# Substitutions in a minibinder against a Carboxylicivirga structural protein

The target, a Carboxylicivirga structural protein or perhaps one domain of it: MSAPWGIRNNNPGNLIYTNIKWNGKLPKEQNKDWRFEIFIAPEYGARAMIKVLKHDIEKGKNAVPALIEEYANKFENNTAAYINTIYQDLKVNTTAKLLPTTNTLRLLVLSITRVENGGNYSSSELFDKAYSMI

The starting binder, a 78-residue minibinder: NDEEELKELIEFYEGLKRKVQKYEESPEAEKVIKKIDKLLKEIKKRPYGSPEFRRLLEKAIEKIQDLMDIYREGISDD

Co-folded model of the target and the binder:
Amino acid sequence: MSAPWGIRNNNPGNLIYTNIKWNGKLPKEQNKDWRFEIFIAPEYGARAMIKVLKHDIEKGKNAVPALIEEYANKFENNTAAYINTIYQDLKVNTTAKLLPTTNTLRLLVLSITRVENGGNYSSSELFDKAYSMI
Amino acid sequence: NDEEELKELIEFYEGLKRKVQKYEESPEAEKVIKKIDKLLKEIKKRPYGSPEFRRLLEKAIEKIQDLMDIYREGISDD
Repeated sequence: MSAPWGIRNNNPGNLIYTNIKWNGKLPKEQNKDWRFEIFIAPEYGARAMIKVLKHDIEKGKNAVPALIEEYANKFENNTAAYINTIYQDLKVNTTAKLLPTTNTLRLLVLSITRVENGGNYSSSELFDKAYSMI
Repeated sequence: NDEEELKELIEFYEGLKRKVQKYEESPEAEKVIKKIDKLLKEIKKRPYGSPEFRRLLEKAIEKIQDLMDIYREGISDD
């Protein structure tokens, strides 16, 4: 039984591949999955995910719909379900404006990982390890 | 197979294009999108399995990667 693509790539947020020099990422020449980043260990993928989320929130994408639409790579008919899952997991209402607190980032990492990969592949322990590396 | 690969590429690209047009629109992005759209039209004219199909698909992948870099230009990990 194989793990989901994002988990096999140590990329729980399914971050798209870019020229960003993420710590712990495979360079373009070694990355066979041209659409998505591959990290050498899961804490590096979670670390990059935290930095992207923090950046987006700080730049004013701090409402859940805006954050998820910009962040998520899947657009079709399940974005509303995605957004509702985030509201439920963060225990915030539809008017919430997020701050990039450790707890909010933790809940976002756990919730987004679950939606993107279909399972609880990230943990508070993984989050703490990744966060300590920033 | 080539048909599934093209379908997956188009789905990924259309999602990326929508994000770029909504959040990161620029003359640079518009030029790249136009090149990708043209390449996709040409790919659809080629038989699956042909060398021409593969060549155009690889070129489209390269241009889509250029668009991916535009989308996340403002983040660094230094």

The site is largely made of target loops, which carry Ile16 through Asn23 and Trp34 through Phe36. Target helices add Arg47, Lys51, Val52, His55, Glu69 and Glu70. The binder meets this surface with helix 1, helix 3 and its C-terminal tail.

All structures and outcomes here are computed, and none has been tested by experiment. Each step modifies the best design so far, called the reference, and is compared with it.

## Step 1: D69E and G74M

Binder Asp69, in helix 3, lies against target Asn19 and hydrogen-bonds to its backbone, while Gly74 in the tail grazes target His55. With D69E and G74M, predicted binding is much poorer. The variant cannot be placed reliably on the target. Both side chains grow, so crowding is possible, but contacts cannot confirm it.

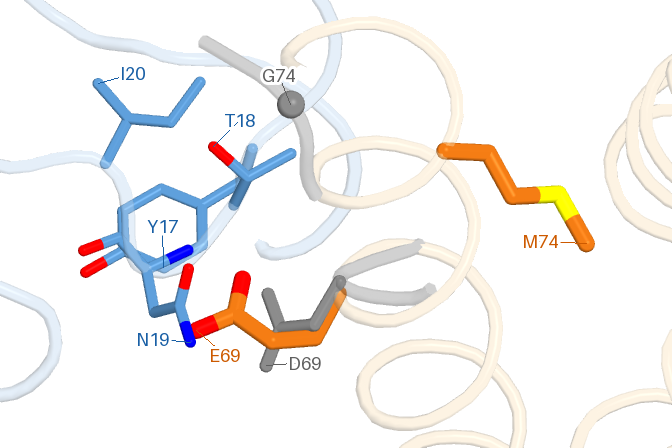
D69E and G74M, laid onto the earlier pose near target Thr18, Asn19 and Ile20, with old side chains gray, new ones orange and target residues blue. The close-ups each come from a single predicted structure, whose polar contacts are dashed; the discussion ignores those that don't recur across predictions.

## Step 2: M68L and D77T

Binder Met68, in helix 3, rests on target Ile16, Tyr17 and Arg35. Asp77 in the tail lies on target Trp22, hydrogen-bonds to the Asn23 backbone and forms salt bridges with Arg47 and Lys51. Predicted affinity after M68L and D77T stands far below that of the reference. No dependable pose emerges. Threonine cannot form those salt bridges, a plausible cause, though leucine may contribute.

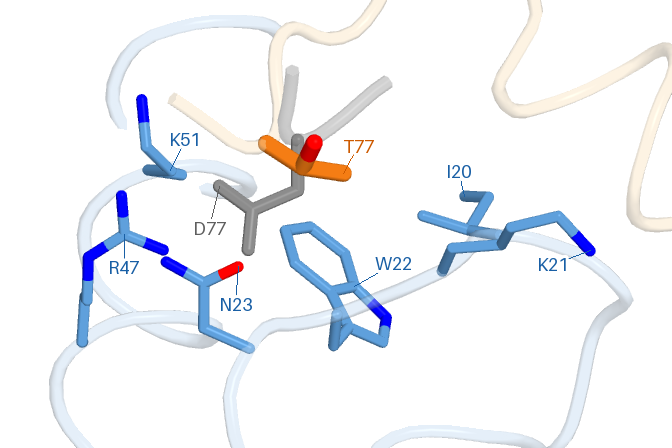
D77T beside target Trp22, Asn23, Arg47 and Lys51.

## Step 3: Y23R and Y71E

Binder Tyr23, in helix 1, contacts target Lys61 and Glu70 and hydrogen-bonds to Glu69. Binder Tyr71, in helix 3, touches target Ile16 and Glu70, bonding to the latter's backbone. The Y23R and Y71E variant looks neither better nor worse than the reference in the model. Arg23 pairs with target Glu70, but Glu71 brings a like charge near it, so the effects may cancel. The reference stays.

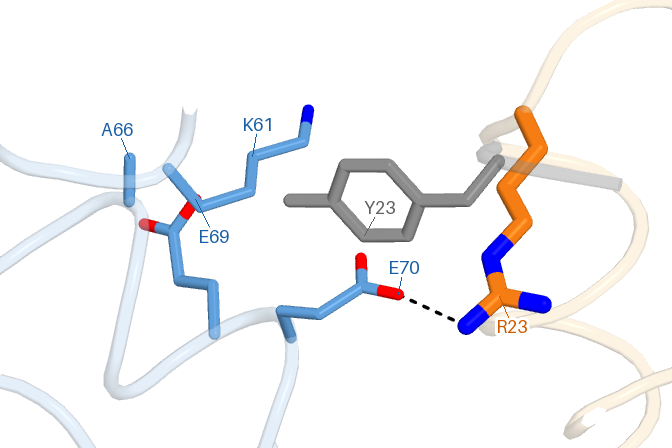
Y23R near target Lys61, Glu69 and Glu70.

## Step 4: E8D and I64D

Binder Glu8, in helix 1, only brushes target Arg35, whereas Ile64 in helix 3 sits against target Trp34. Following E8D and I64D, computed affinity decreases sharply. The pose becomes uncertain. I64D is the likelier culprit, since it puts a charge where a hydrophobic side chain covered the indole.

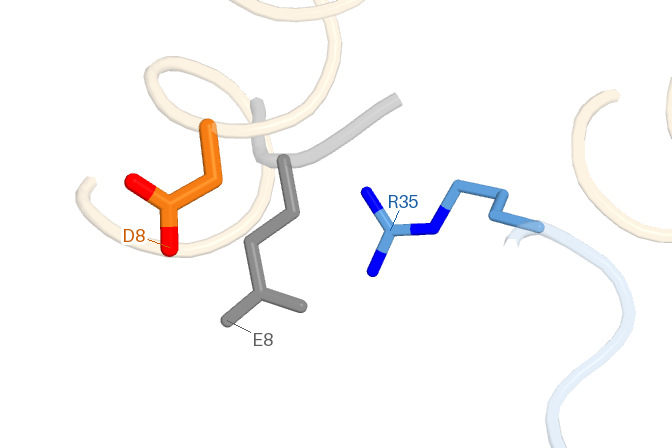
E8D next to target Arg35.

## Step 5: K19R and D69S

Binder Lys19, in helix 1, hydrogen-bonds to target Asn73 and the Ala72 backbone, and Asp69 holds target Asn19. If K19R and D69S are made, binding is likely to be comparable. Arg19 bonds to the backbone of target Glu69 and Ala72, and Ser69 keeps the Asn19 contacts. Each seems able to do its predecessor's job, but neither is kept.

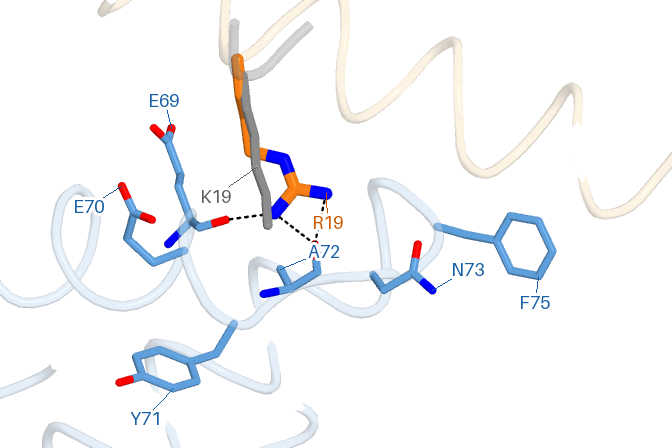
K19R among target Glu69, Ala72, Asn73 and Phe75.

## Step 6: K19R and Y23H

Binder Lys19 reaches target Ala72 and Asn73, and Tyr23, a turn along, meets target Lys61, Glu69 and Glu70. Modelled affinity after K19R and Y23H is level with the reference, which stays. Arg19 again bonds to the target backbone and also leans on Glu69 and Phe75. His23 hardly reaches the tyrosine's partners, suggesting that those contacts are dispensable or compensated.

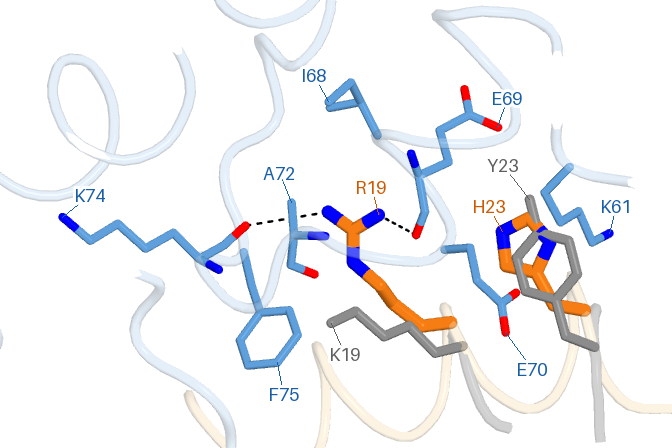
K19R and Y23H facing target Lys61, Glu69, Glu70 and Phe75.

## Step 7: Y23L and I64W

Binder Tyr23 lies by target Lys61, Glu69 and Glu70, and Ile64 against target Trp34. The Y23L and I64W variant is predicted to bind about as well as the reference. Leu23 has no lasting contact, while Trp64 spreads over target Ile16, Trp34 and Arg35. Binder Glu5 and Glu8 engage that same region as Lys22 loses target Glu69, so gains at one end may offset losses at the other. Neither substitution is retained.

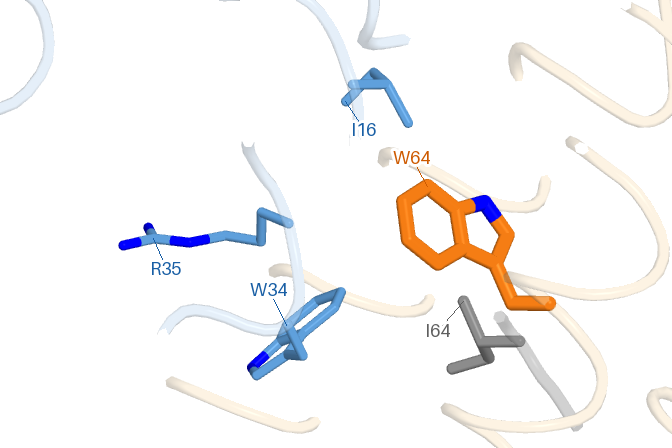
I64W against target Ile16, Trp34 and Arg35.

## Step 8: R72Y and D77E

Binder Arg72, in helix 3, touches target Thr18 and pairs with Asp56, while binder Asp77 pairs with target Arg47 and Lys51. Following R72Y and D77E, predicted affinity decreases. The model settles on no trustworthy pose. Glutamate preserves the charge, so its extra length may matter, or the rigid tyrosine may fit poorly.

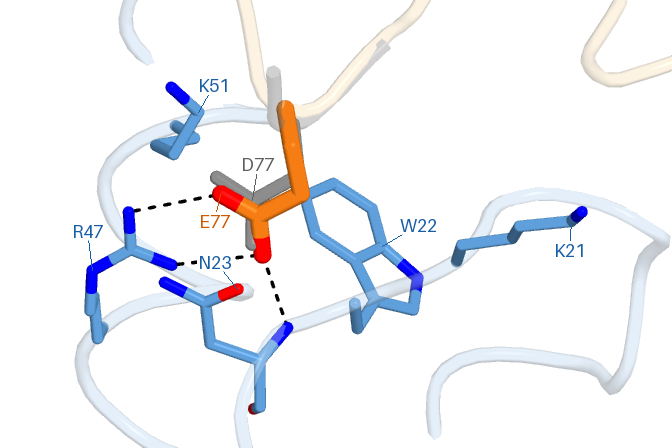
D77E near target Trp22, Asn23, Arg47 and Lys51.

## Step 9: F12D and I61V

Binder Phe12, in helix 1, nestles among target Ile16, Trp34, Arg35 and Phe36, and Ile61 in helix 3 touches target Trp34. With F12D and I61V, binding is expected to be poorer. Val61 still meets Trp34, but Asp12 retains only Arg35, now through a salt bridge. An exposed ion pair probably cannot replace the ring's broad hydrophobic contact.

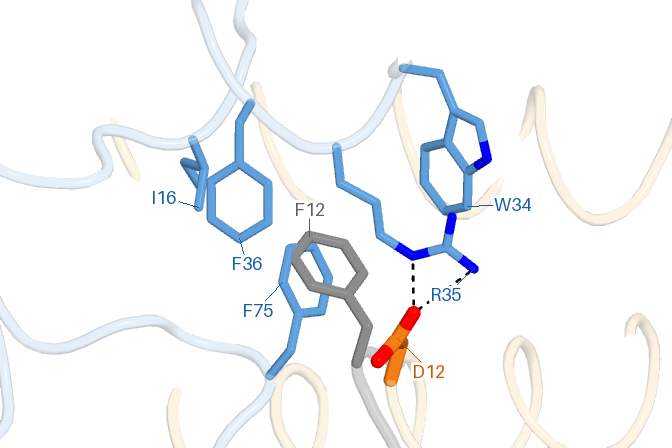
F12D beside target Ile16, Trp34, Arg35 and Phe36.

## Step 10: I61K and R72M

Binder Ile61 borders target Trp34, and Arg72 contacts target Thr18 and Asp56. Predicted affinity after I61K and R72M stands above that of the reference. Binder Lys61 still lies against Trp34. Met72 gives up the salt bridge and settles among target Ile16, Thr18, Ile20 and Val52. A flexible nonpolar chain seems suited to this mostly hydrophobic patch, though its effect cannot be separated from the lysine's. Both substitutions enter the reference.

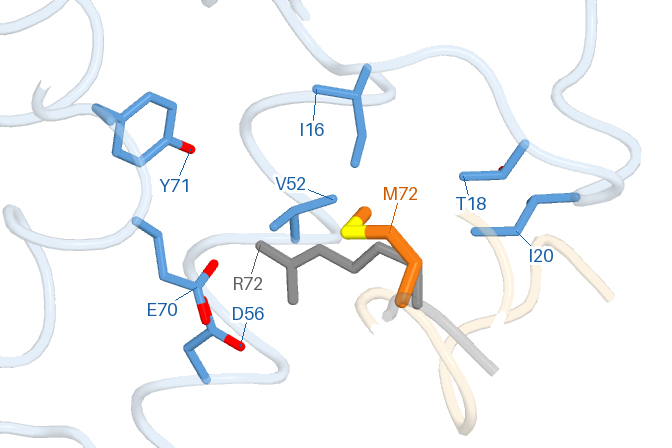
R72M among target Ile16, Thr18, Ile20, Val52 and Asp56.

## Step 11: Q65V and D69S

Binder Gln65, in helix 3, rests on target Trp34 and hydrogen-bonds to its backbone, while Asp69 now touches both target Thr18 and Asn19. The Q65V and D69S variant looks like a worse binder in the model. Ser69 still bonds to Asn19, but Val65 contacts only target Tyr17. Since serine was tolerated in step 5, the glutamine's lost hydrogen bond is the likelier explanation.

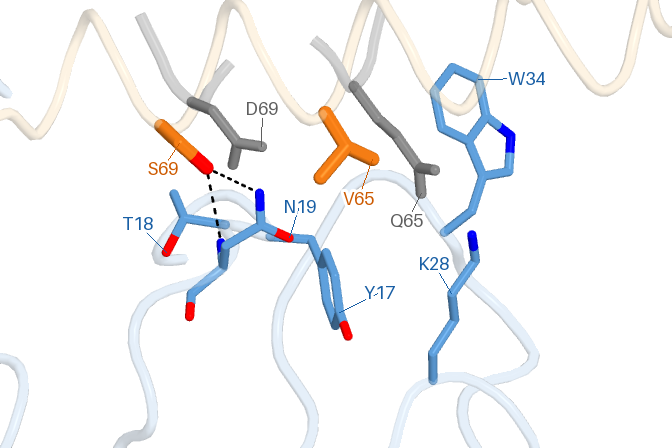
D69S and Q65V near target Tyr17, Thr18, Asn19 and Trp34.

## Step 12: K19R and D77T

Binder Lys19 now bonds to the backbone of target Glu70 and Ala72, and Asp77 still engages target Trp22, Asn23, Arg47 and Lys51. Following K19R and D77T, computed affinity falls steeply. Arg19 merely lies against target Glu69 and Glu70. Thr77 touches target Lys21 and Trp22 and bonds to Arg47 through its own backbone, but the salt bridges are gone. K19R was tolerated earlier, which points to the missing carboxylate.

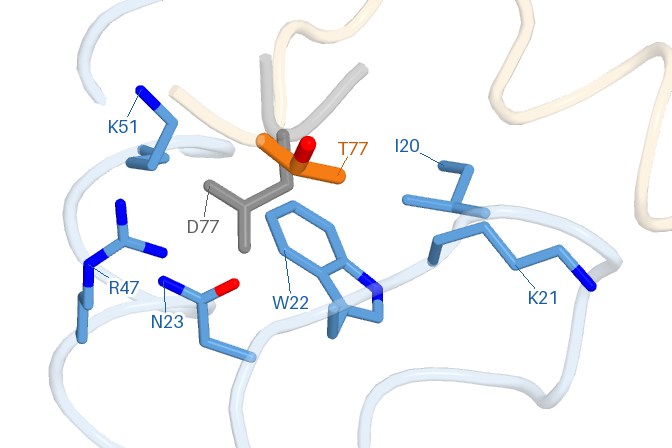
D77T with target Lys21, Trp22, Arg47 and Lys51.

## Step 13: Q65A and I75V

Binder Gln65 holds target Trp34, and Ile75 in the tail sits among target Ile20, Trp22, Val52 and His55. If Q65A and I75V are made, binding is likely to be poorer. Ala65 makes no persistent contact, while Val75 loses only Val52. The missing glutamine is again the stronger suspect.

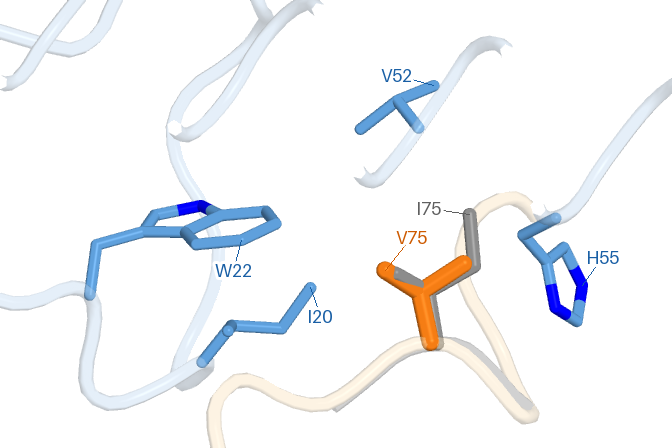
I75V among target Ile20, Trp22, Val52 and His55.

## Step 14: F12L and Q65D

Binder Phe12 here contacts target Ile16, Arg35 and Phe36, and Gln65 bonds to the target Trp34 backbone. Predicted affinity after F12L and Q65D stands far below the reference. No reliable complex is found. Leucine offers less surface than phenylalanine, and aspartate lacks glutamine's reach and amide donor, so both may loosen the hold on this loop.

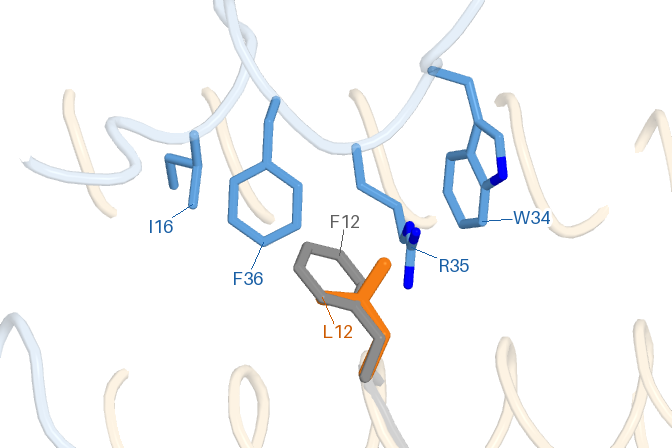
F12L, laid onto the earlier pose beside target Ile16, Trp34, Arg35 and Phe36.

## Step 15: R18G and I75L

Binder Arg18, in helix 1, has no regular target partner, whereas Ile75 meets target Ile20, Trp22, Val52 and His55. The R18G and I75L variant is modelled as a worse binder. Leu75 keeps the same neighbours and Gly18 gains none, so contacts do not explain the result. Glycine may destabilize the helix, or leucine's shape may fit less well.

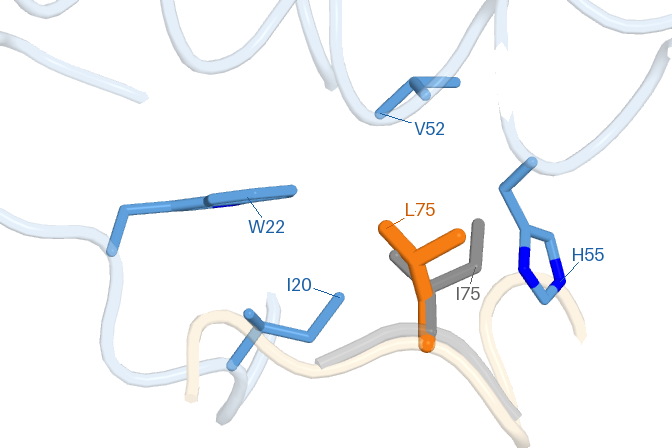
I75L against target Ile20, Trp22, Val52 and His55.

## Step 16: M68A and I75V

Binder Met68 now rests only on target Ile16, and Ile75 occupies the patch between target Ile20, Trp22, Val52 and His55. Following M68A and I75V, predicted affinity increases. Ala68 just skims target Ile16, Tyr17 and Thr18, Val75 again loses Val52, and binder Gln65 shifts its packing toward target Tyr17. Less bulk may let helix 3 seat better, although the contacts give no clear cause. I75V also appeared in the weaker variant of step 13, so it earns no separate credit. Both substitutions are carried forward.

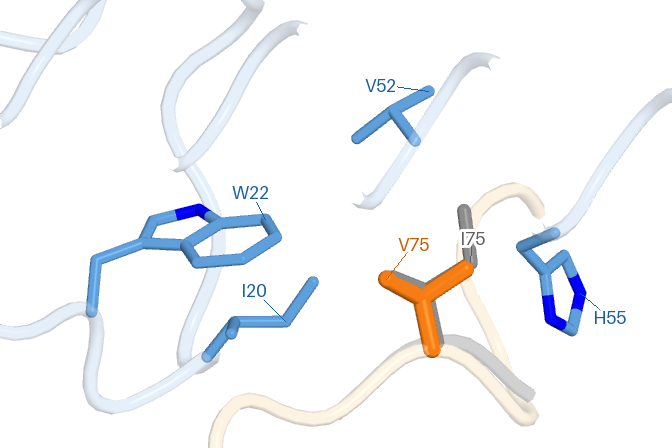
I75V beside target Ile20, Trp22, Val52 and His55.

## Step 17: E62D and Q65A

Binder Glu62, in helix 3, has no sustained target contact. Gln65 now lies on target Tyr17 and hydrogen-bonds to Lys28 and the Trp34 backbone. With E62D and Q65A, binding is expected to be poorer. Asp62 gains a salt bridge to target Lys28, and Ala65 still touches Tyr17, but this apparently does not make up for the glutamine's hydrogen bonds.

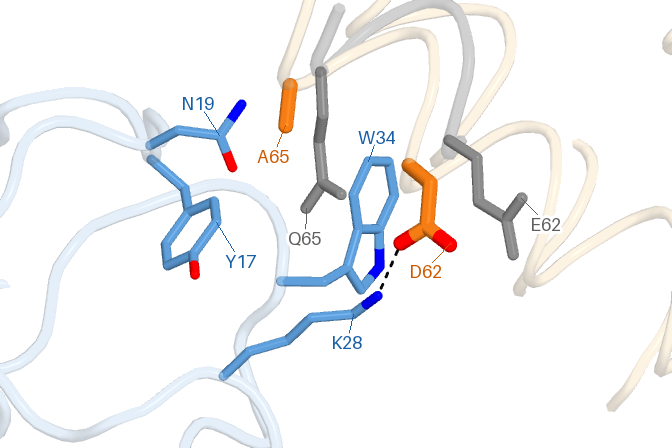
Q65A and E62D near target Tyr17, Asn19, Lys28 and Trp34.

## The resulting design

The best design comes from step 16 and carries I61K, M68A, R72M and I75V. It is predicted to bind far better than the start, with a confidently modelled interface.

Its sequence: NDEEELKELIEFYEGLKRKVQKYEESPEAEKVIKKIDKLLKEIKKRPYGSPEFRRLLEKAKEKIQDLADIYMEGVSDD

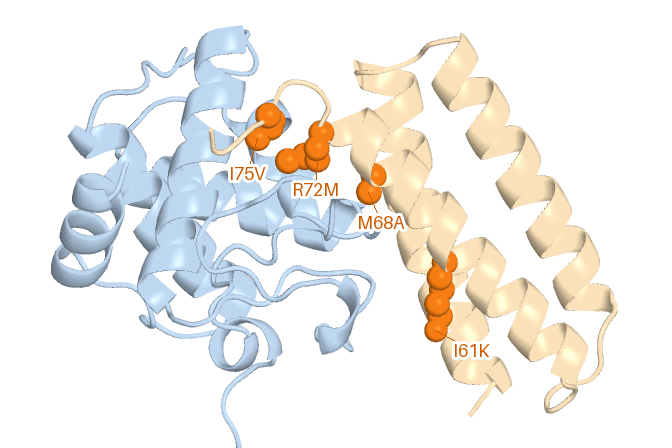
The final complex, with the target pale blue, the binder pale orange and side chains that differ from the start as orange spheres.

## What this target wants from a binder

Because substitutions came in pairs, preferences at single positions are inferences. Around target Trp34, the predictions favor hydrophobic cover from binder Leu9, Phe12 and Ile64, with the Lys61 chain alongside. Binder Gln65 supplies a long, neutral hydrogen-bonding group, and every variant replacing it fares worse. Position 69 appears to suit a short polar residue, aspartate or serine, facing target Asn19.

Near target Ile20, the predictions favor a flexible nonpolar residue at binder position 72 and a beta-branched one at 75, with valine there accompanied by a small residue at 68. Binder Asp77 seems to anchor the tail against target Arg47 and Lys51, and neither threonine nor glutamate variants match it. Binder positions 19, 23 and 71, near target Glu69 and Glu70, are more forgiving.

The predictions argue against aspartate at binder positions 12 or 64, against shortening Gln65 and against removing the charge at 77. They also suggest caution with glycine in helix 1 and with enlarging positions 69 and 74 together.